Substitutions in an antibody Fv against a Polyporales DRBM domain-containing protein

Our target is a DRBM domain-containing protein from Polyporales: MTRYAVELNNYLQRQGQLHALHWGEEHIGPAGKKEWKVTCNINGEVKGVGISAQKGAAKDLAAKEAMANLGLTIG

Our starting Fv, with its heavy chain (HC) and light chain (LC) each numbered sequentially, is: VH: EVQLVQSGAEVKKPGSSVKVSCKASGGTFKKISISWVRQAPGQGLEWMGAILPVIGSINYAQKFQGRVTITADESTSTAYMELSSLRSEDTAVYYCARLEFGEDNYQYWGQGTLVTVSS VL: NFMLTQPHSVSESPGKTVTISCTRSSGSFIDAPVQWYQQRPGSAPTTVIYENSKRASGVPDRFSGSIDSSSNSASLTISGLKTEDEADYYCQSYDISSSQNIFGGGTKLTVL

Computed backbone of the complex, before any changes:
Amino acid sequence: MTRYAVELNNYLQRQGQLHALHWGEEHIGPAGKKEWKVTCNINGEVKGVGISAQKGAAKDLAAKEAMANLGLTIG
Amino acid sequence: EVQLVQSGAEVKKPGSSVKVSCKASGGTFKKISISWVRQAPGQGLEWMGAILPVIGSINYAQKFQGRVTITADESTSTAYMELSSLRSEDTAVYYCARLEFGEDNYQYWGQGTLVTVSS
Amino acid sequence: NFMLTQPHSVSESPGKTVTISCTRSSGSFIDAPVQWYQQRPGSAPTTVIYENSKRASGVPDRFSGSIDSSSNSASLTISGLKTEDEADYYCQSYDISSSQNIFGGGTKLTVL
């Protein structure tokens, strides 16, 4: 599920604020059990973290948490 | 419904500054991104910059960097655009536009403020 | 320098279909979606299409938007043209490399 990451990206870019958004990506865990850890960073502060076997899913979880922490909700 | 109401028309001399206000009524001001766009007579639209109060972020168009200041006052739900060192080519209608996250994700526009710079 | 290029003017008869193009000098509309604005004389702009192909509320379904990656362009298509469609139309997108919002030069639509 990538809906939250896309929505956050598109919102910020339409108002010229995409420069505030950065993604941290790290493959973590022991060999054979590696997962992706993605952080959603706004103005240099981590606002969301997602962990999943799939990078896209981790990114979407990070975006969802960041949006919740900023009071930005879909719908 | 959210409305944007801008301050009235202004006549300015070259070298001076102008500050245009944009008051948002309705909605949650902190979640509203306010952008500024101008249009010289007979010309197209030109992006000047934007502010998003919820993350405290401001971005300026490169053309206006150093001359434009965009601010917001949450207590009055008002955004401001100040343009300094005015020249005759700064004569334009200045628009504010808003986007609220999670609404229909498109811009709503203020009525415009004519700024005339004449010597 | 990032640019969005539009034709200066287009014209077509009532009931017909017109397409207004918007071409990027760099980047893609997949990464930075296009918005389309309509401006009637003496009025503020209004949004007709956002995020490449989504219609703003109240915009008739005869307005549609699309992108074409091979030509790096976006199109606003208006079918069943009406005289009230006569306006200036602007595309707008984001230049990721410079963190700038950019408008196209605008297209004057005349309905003859």

All the structures and binding effects here are computed rather than measured.

1. We begin in CDR-L3, with S to D at LC position 99 and N to V at LC position 101, and predicted affinity rises sharply. The serine only grazes target H19, whereas the aspartate rests against it and forms a hydrogen bond, a natural pairing of carboxylate and histidine. The valine gives up the asparagine's hydrogen bond to the backbone of target R14. This mutant cannot separate the two effects. It becomes the template, our best design so far.

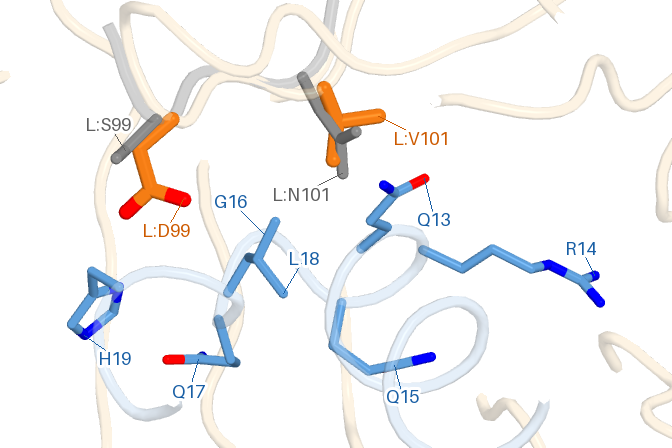
S to D at LC position 99 and N to V at LC position 101, with old side chains gray, new ones orange and target Q13 through H19 blue. Each close-up shows one of several predicted models, with close polar atoms joined by dashes; the text goes by what most predictions agree on, which may be fewer bonds.

2. For S to G at HC position 57, in CDR-H2, we'd expect weaker binding than the template's. The serine hydrogen-bonds to target Q17 and H19, and glycine, with no hydroxyl, keeps neither link. Neighboring HC I58 gains a backbone bond to target Q17, apparently too little to compensate. We keep the template.

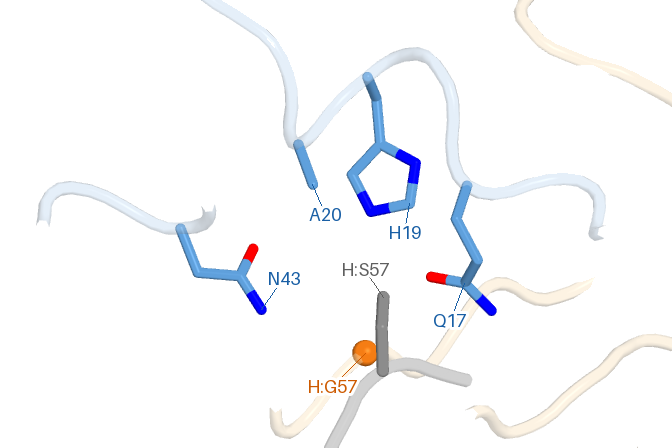
S to G at HC position 57, with target Q17, H19 and N43.

3. After E to Q at LC position 51 and D to Y at LC position 99, predicted affinity stands below the template's. In CDR-L2, the glutamine loses the glutamate's contact with target N10. The tyrosine lies against target L18 and H19 but lacks the aspartate's hydrogen bond. Either loss could matter, and neither substitution stays.

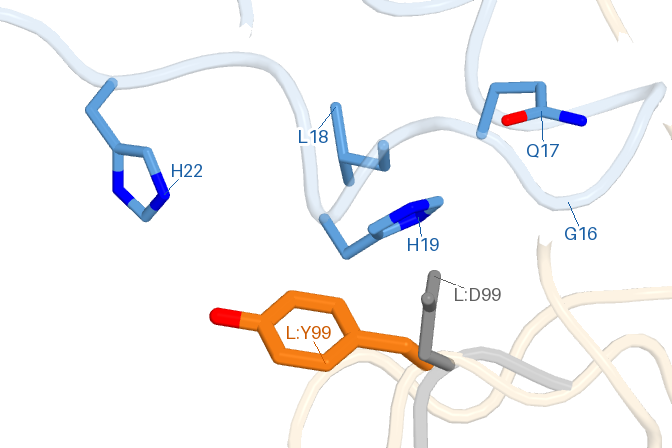
D to Y at LC position 99, with target G16 through H19 and H22.

4. As for E to Y at LC position 51 with V to D at LC position 101, this mutant is predicted to bind far more loosely. The tyrosine preserves contact with target N10, and the aspartate, like the valine, hardly reaches the target, so the contacts explain little. A charge at LC 101 may be poorly accommodated. The template is unchanged.

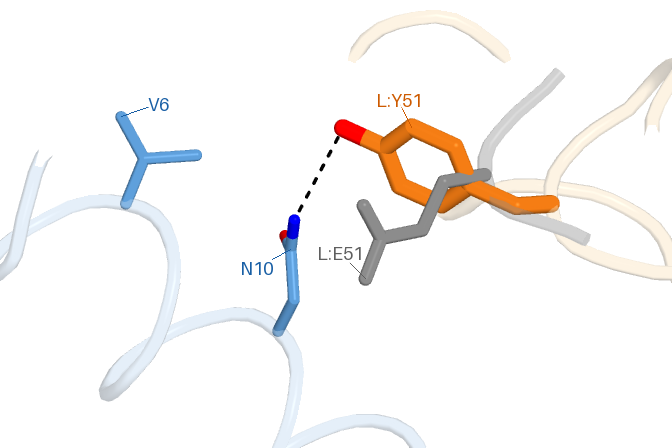
E to Y at LC position 51, with target V6 and N10.

5. With F to V at HC position 101, in CDR-H3, predicted affinity falls. The phenylalanine covers a largely hydrophobic patch of target Y11, M67, L72, T73 and I74, while valine makes no lasting contact. HC L99 also loses its packing against target Y11, R14 and Q15. Being nonpolar seems insufficient without the ring's reach, and the phenylalanine stays.

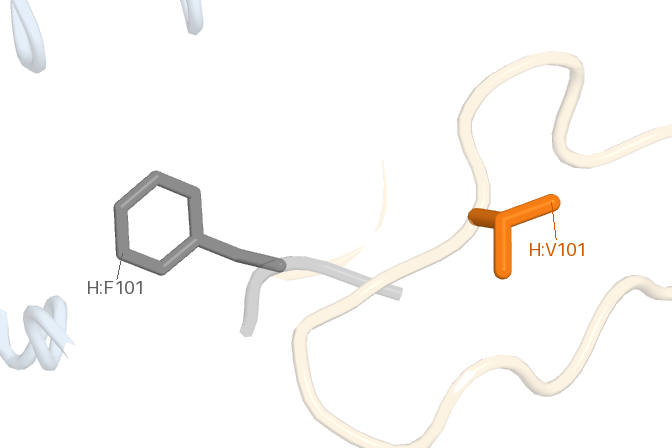
F to V at HC position 101, with the old binder overlaid on the new pose.

6. For P to L at HC position 53, in CDR-H2, we'd expect stronger binding than the template's. Neither residue holds a contact with the target, so the effect is probably indirect. HC L52 gains packing against target Q15, while HC S57 loses a backbone bond to target Q17. Perhaps removing proline's constraint lets the loop settle differently. This mutant is our new template.

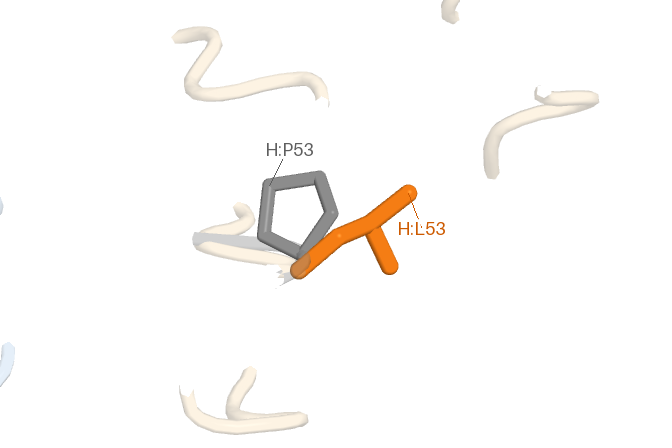
P to L at HC position 53, with no target residue near enough to show.

7. After D to S at LC position 99, predicted affinity stands below the template's. This reversion tests the aspartate alone. Its packing against target H19 and its hydrogen bond to that residue's backbone give way to a faint touch, and HC W47, V54 and L99 lose contacts too. The aspartate appears to help seat the wider interface, so we retain it.

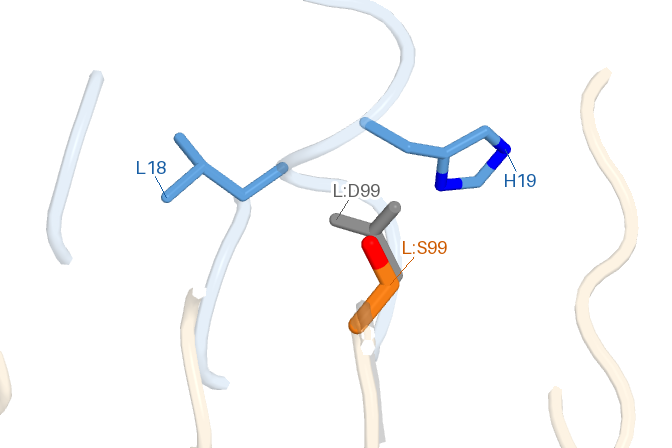
D to S at LC position 99, with target L18 and H19.

8. Turning to E to T at LC position 51 with Y to M at LC position 94, the prediction is looser binding. The threonine only brushes target N10, where the glutamate packs. In CDR-L3, methionine preserves the tyrosine's packing against target Q13, G16 and L18, but not its hydrogen bond to the L18 backbone. Either loss may contribute, and we drop both substitutions.

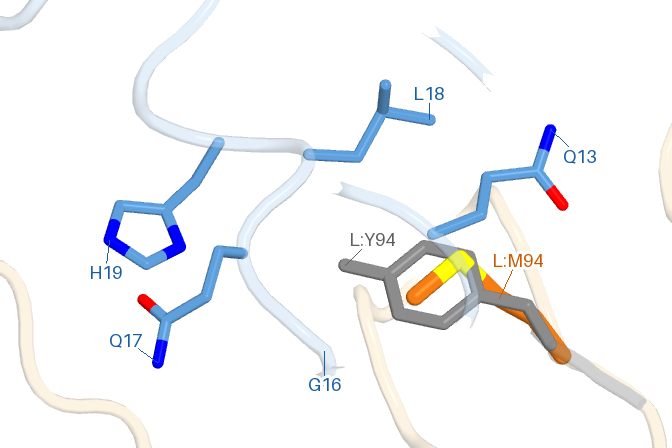
Y to M at LC position 94, with target Q13, G16 and L18.

9. With P to D at LC position 33 and D to S at LC position 99, predicted affinity falls steeply. In CDR-L1, the aspartate trades proline's packing against target N10 for a salt bridge with target R14, and LC D31 loses its backbone bond to target Q13. The serine bonds to the backbone of target H19 but no longer packs there. The new salt bridge apparently cannot offset these losses, and the template stands.

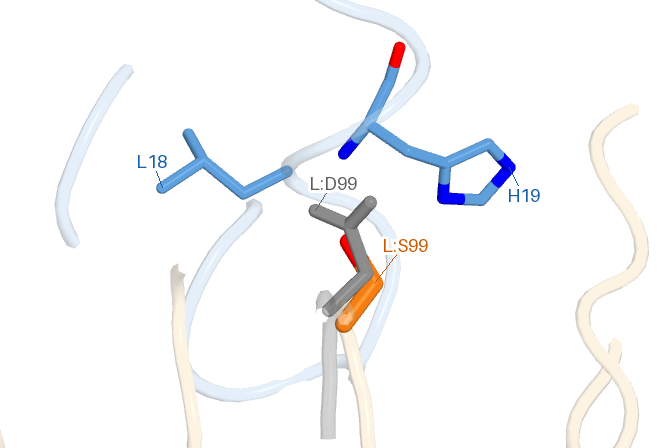
D to S at LC position 99, beside target L18 and H19.

10. For E to D at HC position 100 with E to P at HC position 103, both in CDR-H3, we'd expect weaker binding than the template's. Either acid at HC 100 merely skims target Y11. The proline gains packing against target G75, while HC L52 loses its contact with target Q15. These mixed changes offer no clear explanation, and we set the mutant aside.

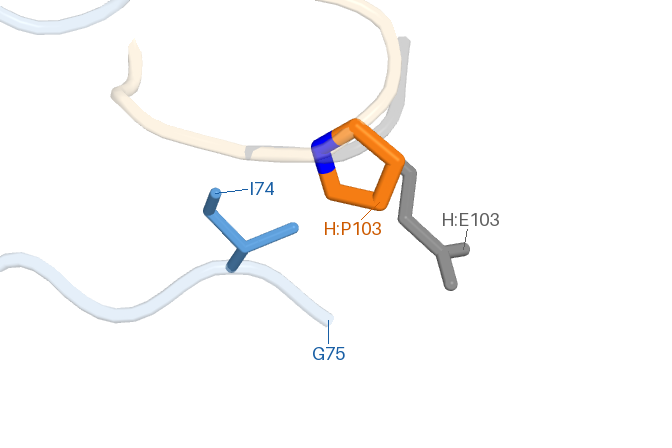
E to P at HC position 103, with target I74 and G75.

11. After S to E at HC position 57, predicted affinity stands far below the template's. The glutamate hydrogen-bonds to target H19 and N43, but holds target Q17 through its backbone, where the serine uses its side chain. The contacts alone don't explain so large a drop. Possibly the site suits a small neutral hydroxyl better than a long charged group. We keep the serine.

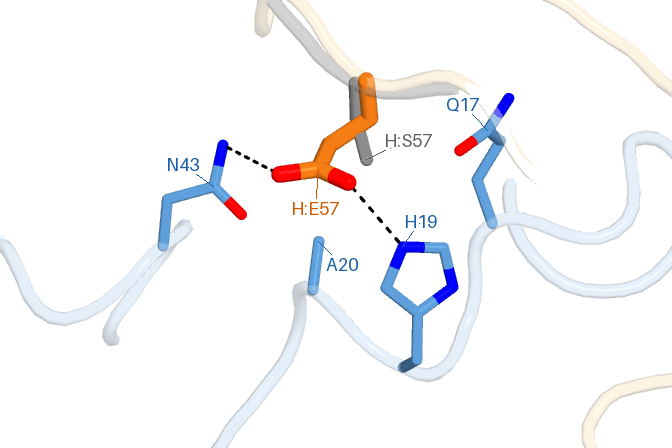
S to E at HC position 57, with target Q17, H19 and N43.

12. As for E to P at HC position 103 with Q to E at HC position 107, this CDR-H3 mutant is predicted to bind more tightly. At HC 107, a hydrogen bond to target R14 becomes a salt bridge. At HC 103, both residues only graze target I74 and G75. Charge pairing is a plausible reason, though neither substitution is tested alone. Both enter the template.

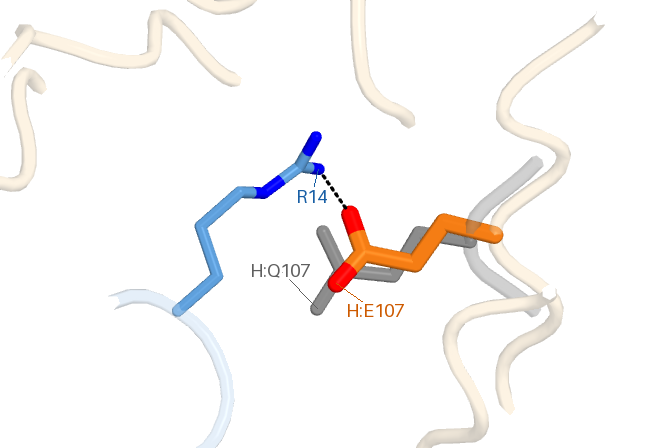
Q to E at HC position 107, with target R14.

13. With A to K at HC position 50 and Y to I at LC position 94, predicted affinity falls sharply. In CDR-H2, alanine's backbone bond to target Q17 gives way to a bond from lysine to the backbone of target G16. The isoleucine loses nearly all the tyrosine's contacts with target Q13, G16 and L18. The pose shifts, perhaps from crowding at one site and lost support at the other. We take neither forward.

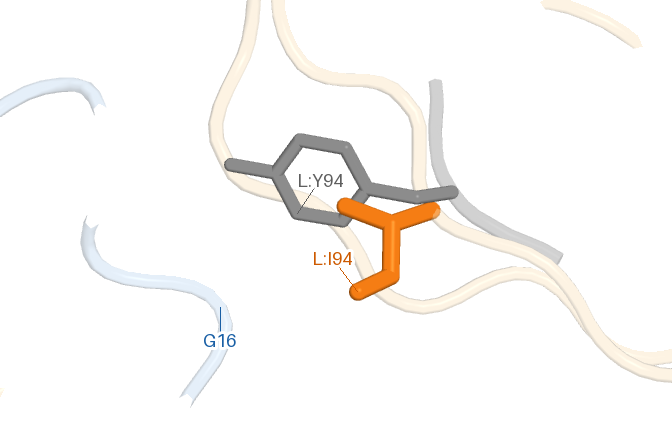
Y to I at LC position 94, with target G16 and the old binder overlaid on the new pose.

14. For S to Y at HC position 33, in CDR-H1, we'd expect much weaker binding than the template's. Serine hydrogen-bonds to target Q15, whereas tyrosine only leans against it. HC W47 and V54 lose packing, and LC D99 loses its bond to target H19. Both side chains carry a hydroxyl, but the ring probably misplaces it and disturbs the surrounding fit. The serine stays.

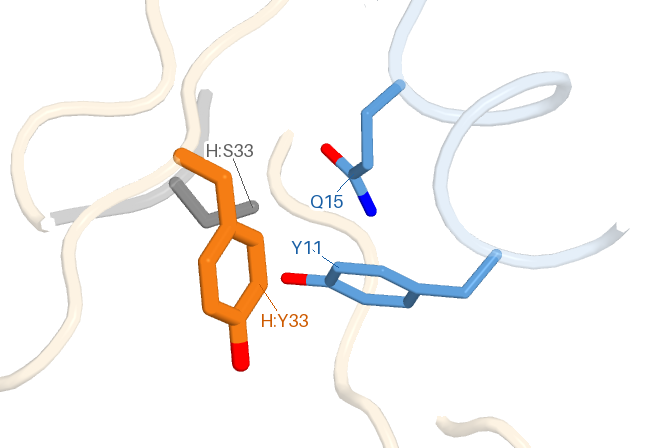
S to Y at HC position 33, with target Y11 and Q15.

15. After P to E at LC position 33, predicted affinity stands far below the template's. The proline sits against target N10, while the glutamate scarcely meets it, and LC E51 loses its contact there too. Together with the earlier aspartate mutant, this suggests that the site prefers proline's compact ring to an acid. We keep the template.

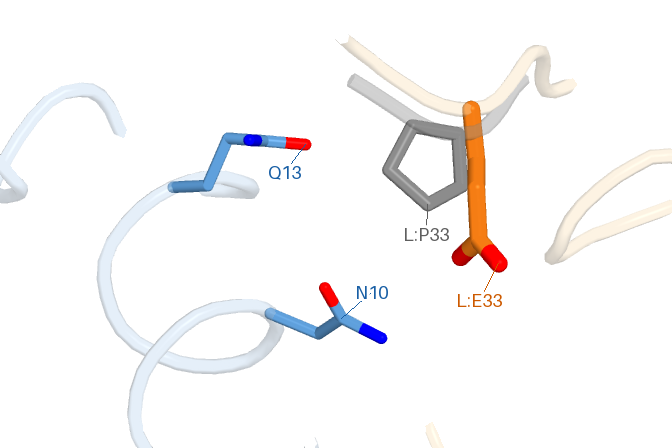
P to E at LC position 33, with target N10 and Q13.

16. Turning to S to I at HC position 57 with Y to I at LC position 94, the prediction is far looser binding. At HC 57, isoleucine packs against target Q17 and N43 and makes a backbone bond to Q17, but cannot reproduce serine's side-chain hydrogen bonds. At LC 94, only the packing against target Q13 survives. Both substitutions remove a hydroxyl, and either could be costly. Neither is kept.

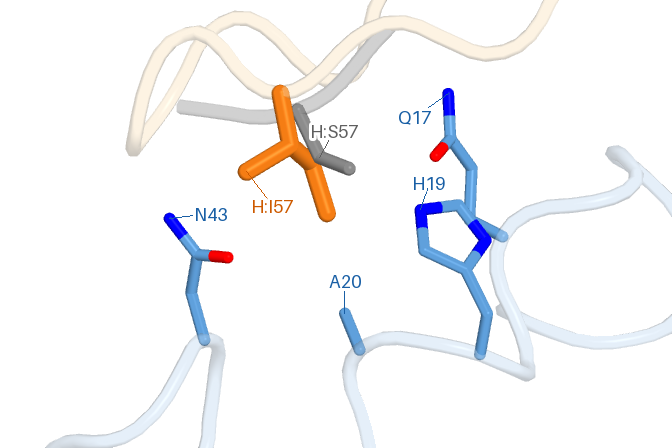
S to I at HC position 57, with target Q17, H19 and N43.

17. With A to L at HC position 50 and F to N at HC position 101, predicted affinity falls steeply. The leucine loses alanine's backbone bond to target Q17, and the polar asparagine leaves the hydrophobic patch to lie against target R14. The pose shifts, as in the other mutant that enlarges HC 50, although losing the ring may contribute as well. The template stands.

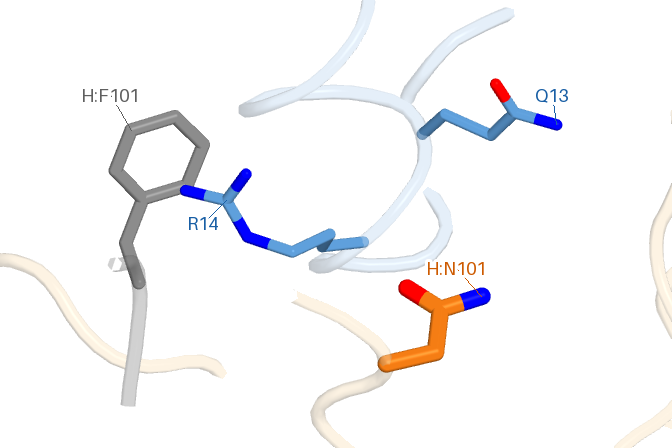
F to N at HC position 101, with target Q13 and R14 and the old binder overlaid on the new pose.

Our best design overall is mutant 12, predicted to bind far more strongly than the starting Fv, with a confidently modelled interface. Its HC carries P to L at position 53, E to P at position 103 and Q to E at position 107. Its LC carries S to D at position 99 and N to V at position 101.

Here is its sequence: VH: EVQLVQSGAEVKKPGSSVKVSCKASGGTFKKISISWVRQAPGQGLEWMGAILLVIGSINYAQKFQGRVTITADESTSTAYMELSSLRSEDTAVYYCARLEFGPDNYEYWGQGTLVTVSS VL: NFMLTQPHSVSESPGKTVTISCTRSSGSFIDAPVQWYQQRPGSAPTTVIYENSKRASGVPDRFSGSIDSSSNSASLTISGLKTEDEADYYCQSYDISSDQVIFGGGTKLTVL

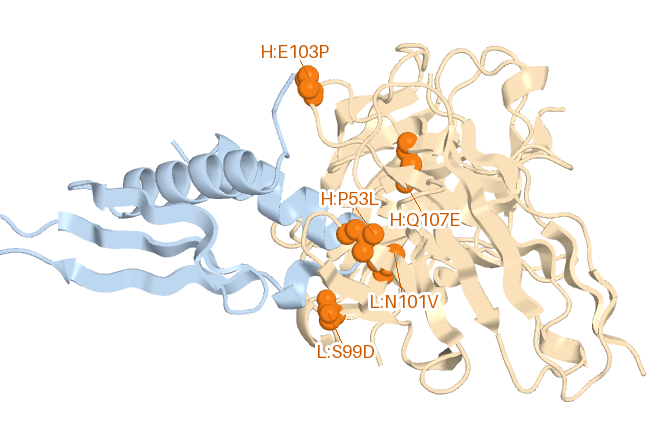
The final complex, with the target pale blue, the binder pale orange and side chains that differ from the start as orange spheres.

So what does this target want? The predictions favor a large aromatic side chain at HC 101 for the patch around target Y11, M67, L72 and I74, with nonpolar HC L52, V54, I55 and L99 packing alongside. Along the target's polar stretch from Q15 to H19, they favor small hydrogen-bonding serines at HC 33 and 57 and an aspartate at LC 99. They also favor proline at LC 33 against target N10, and leucine over proline at HC 53, which makes no direct contact.

On the less certain evidence of paired substitutions, they favor glutamate at HC 107 to meet target R14, tyrosine at LC 94 to both pack and hydrogen-bond, glutamate at LC 51, valine at LC 101 and a small residue at HC 50.

The predictions argue against bulk at HC 33 and probably HC 50, acids at LC 33, losing the hydroxyl at HC 57 and shrinking HC 101. A new salt bridge or extra packing appears to help only when the surrounding fit is largely preserved.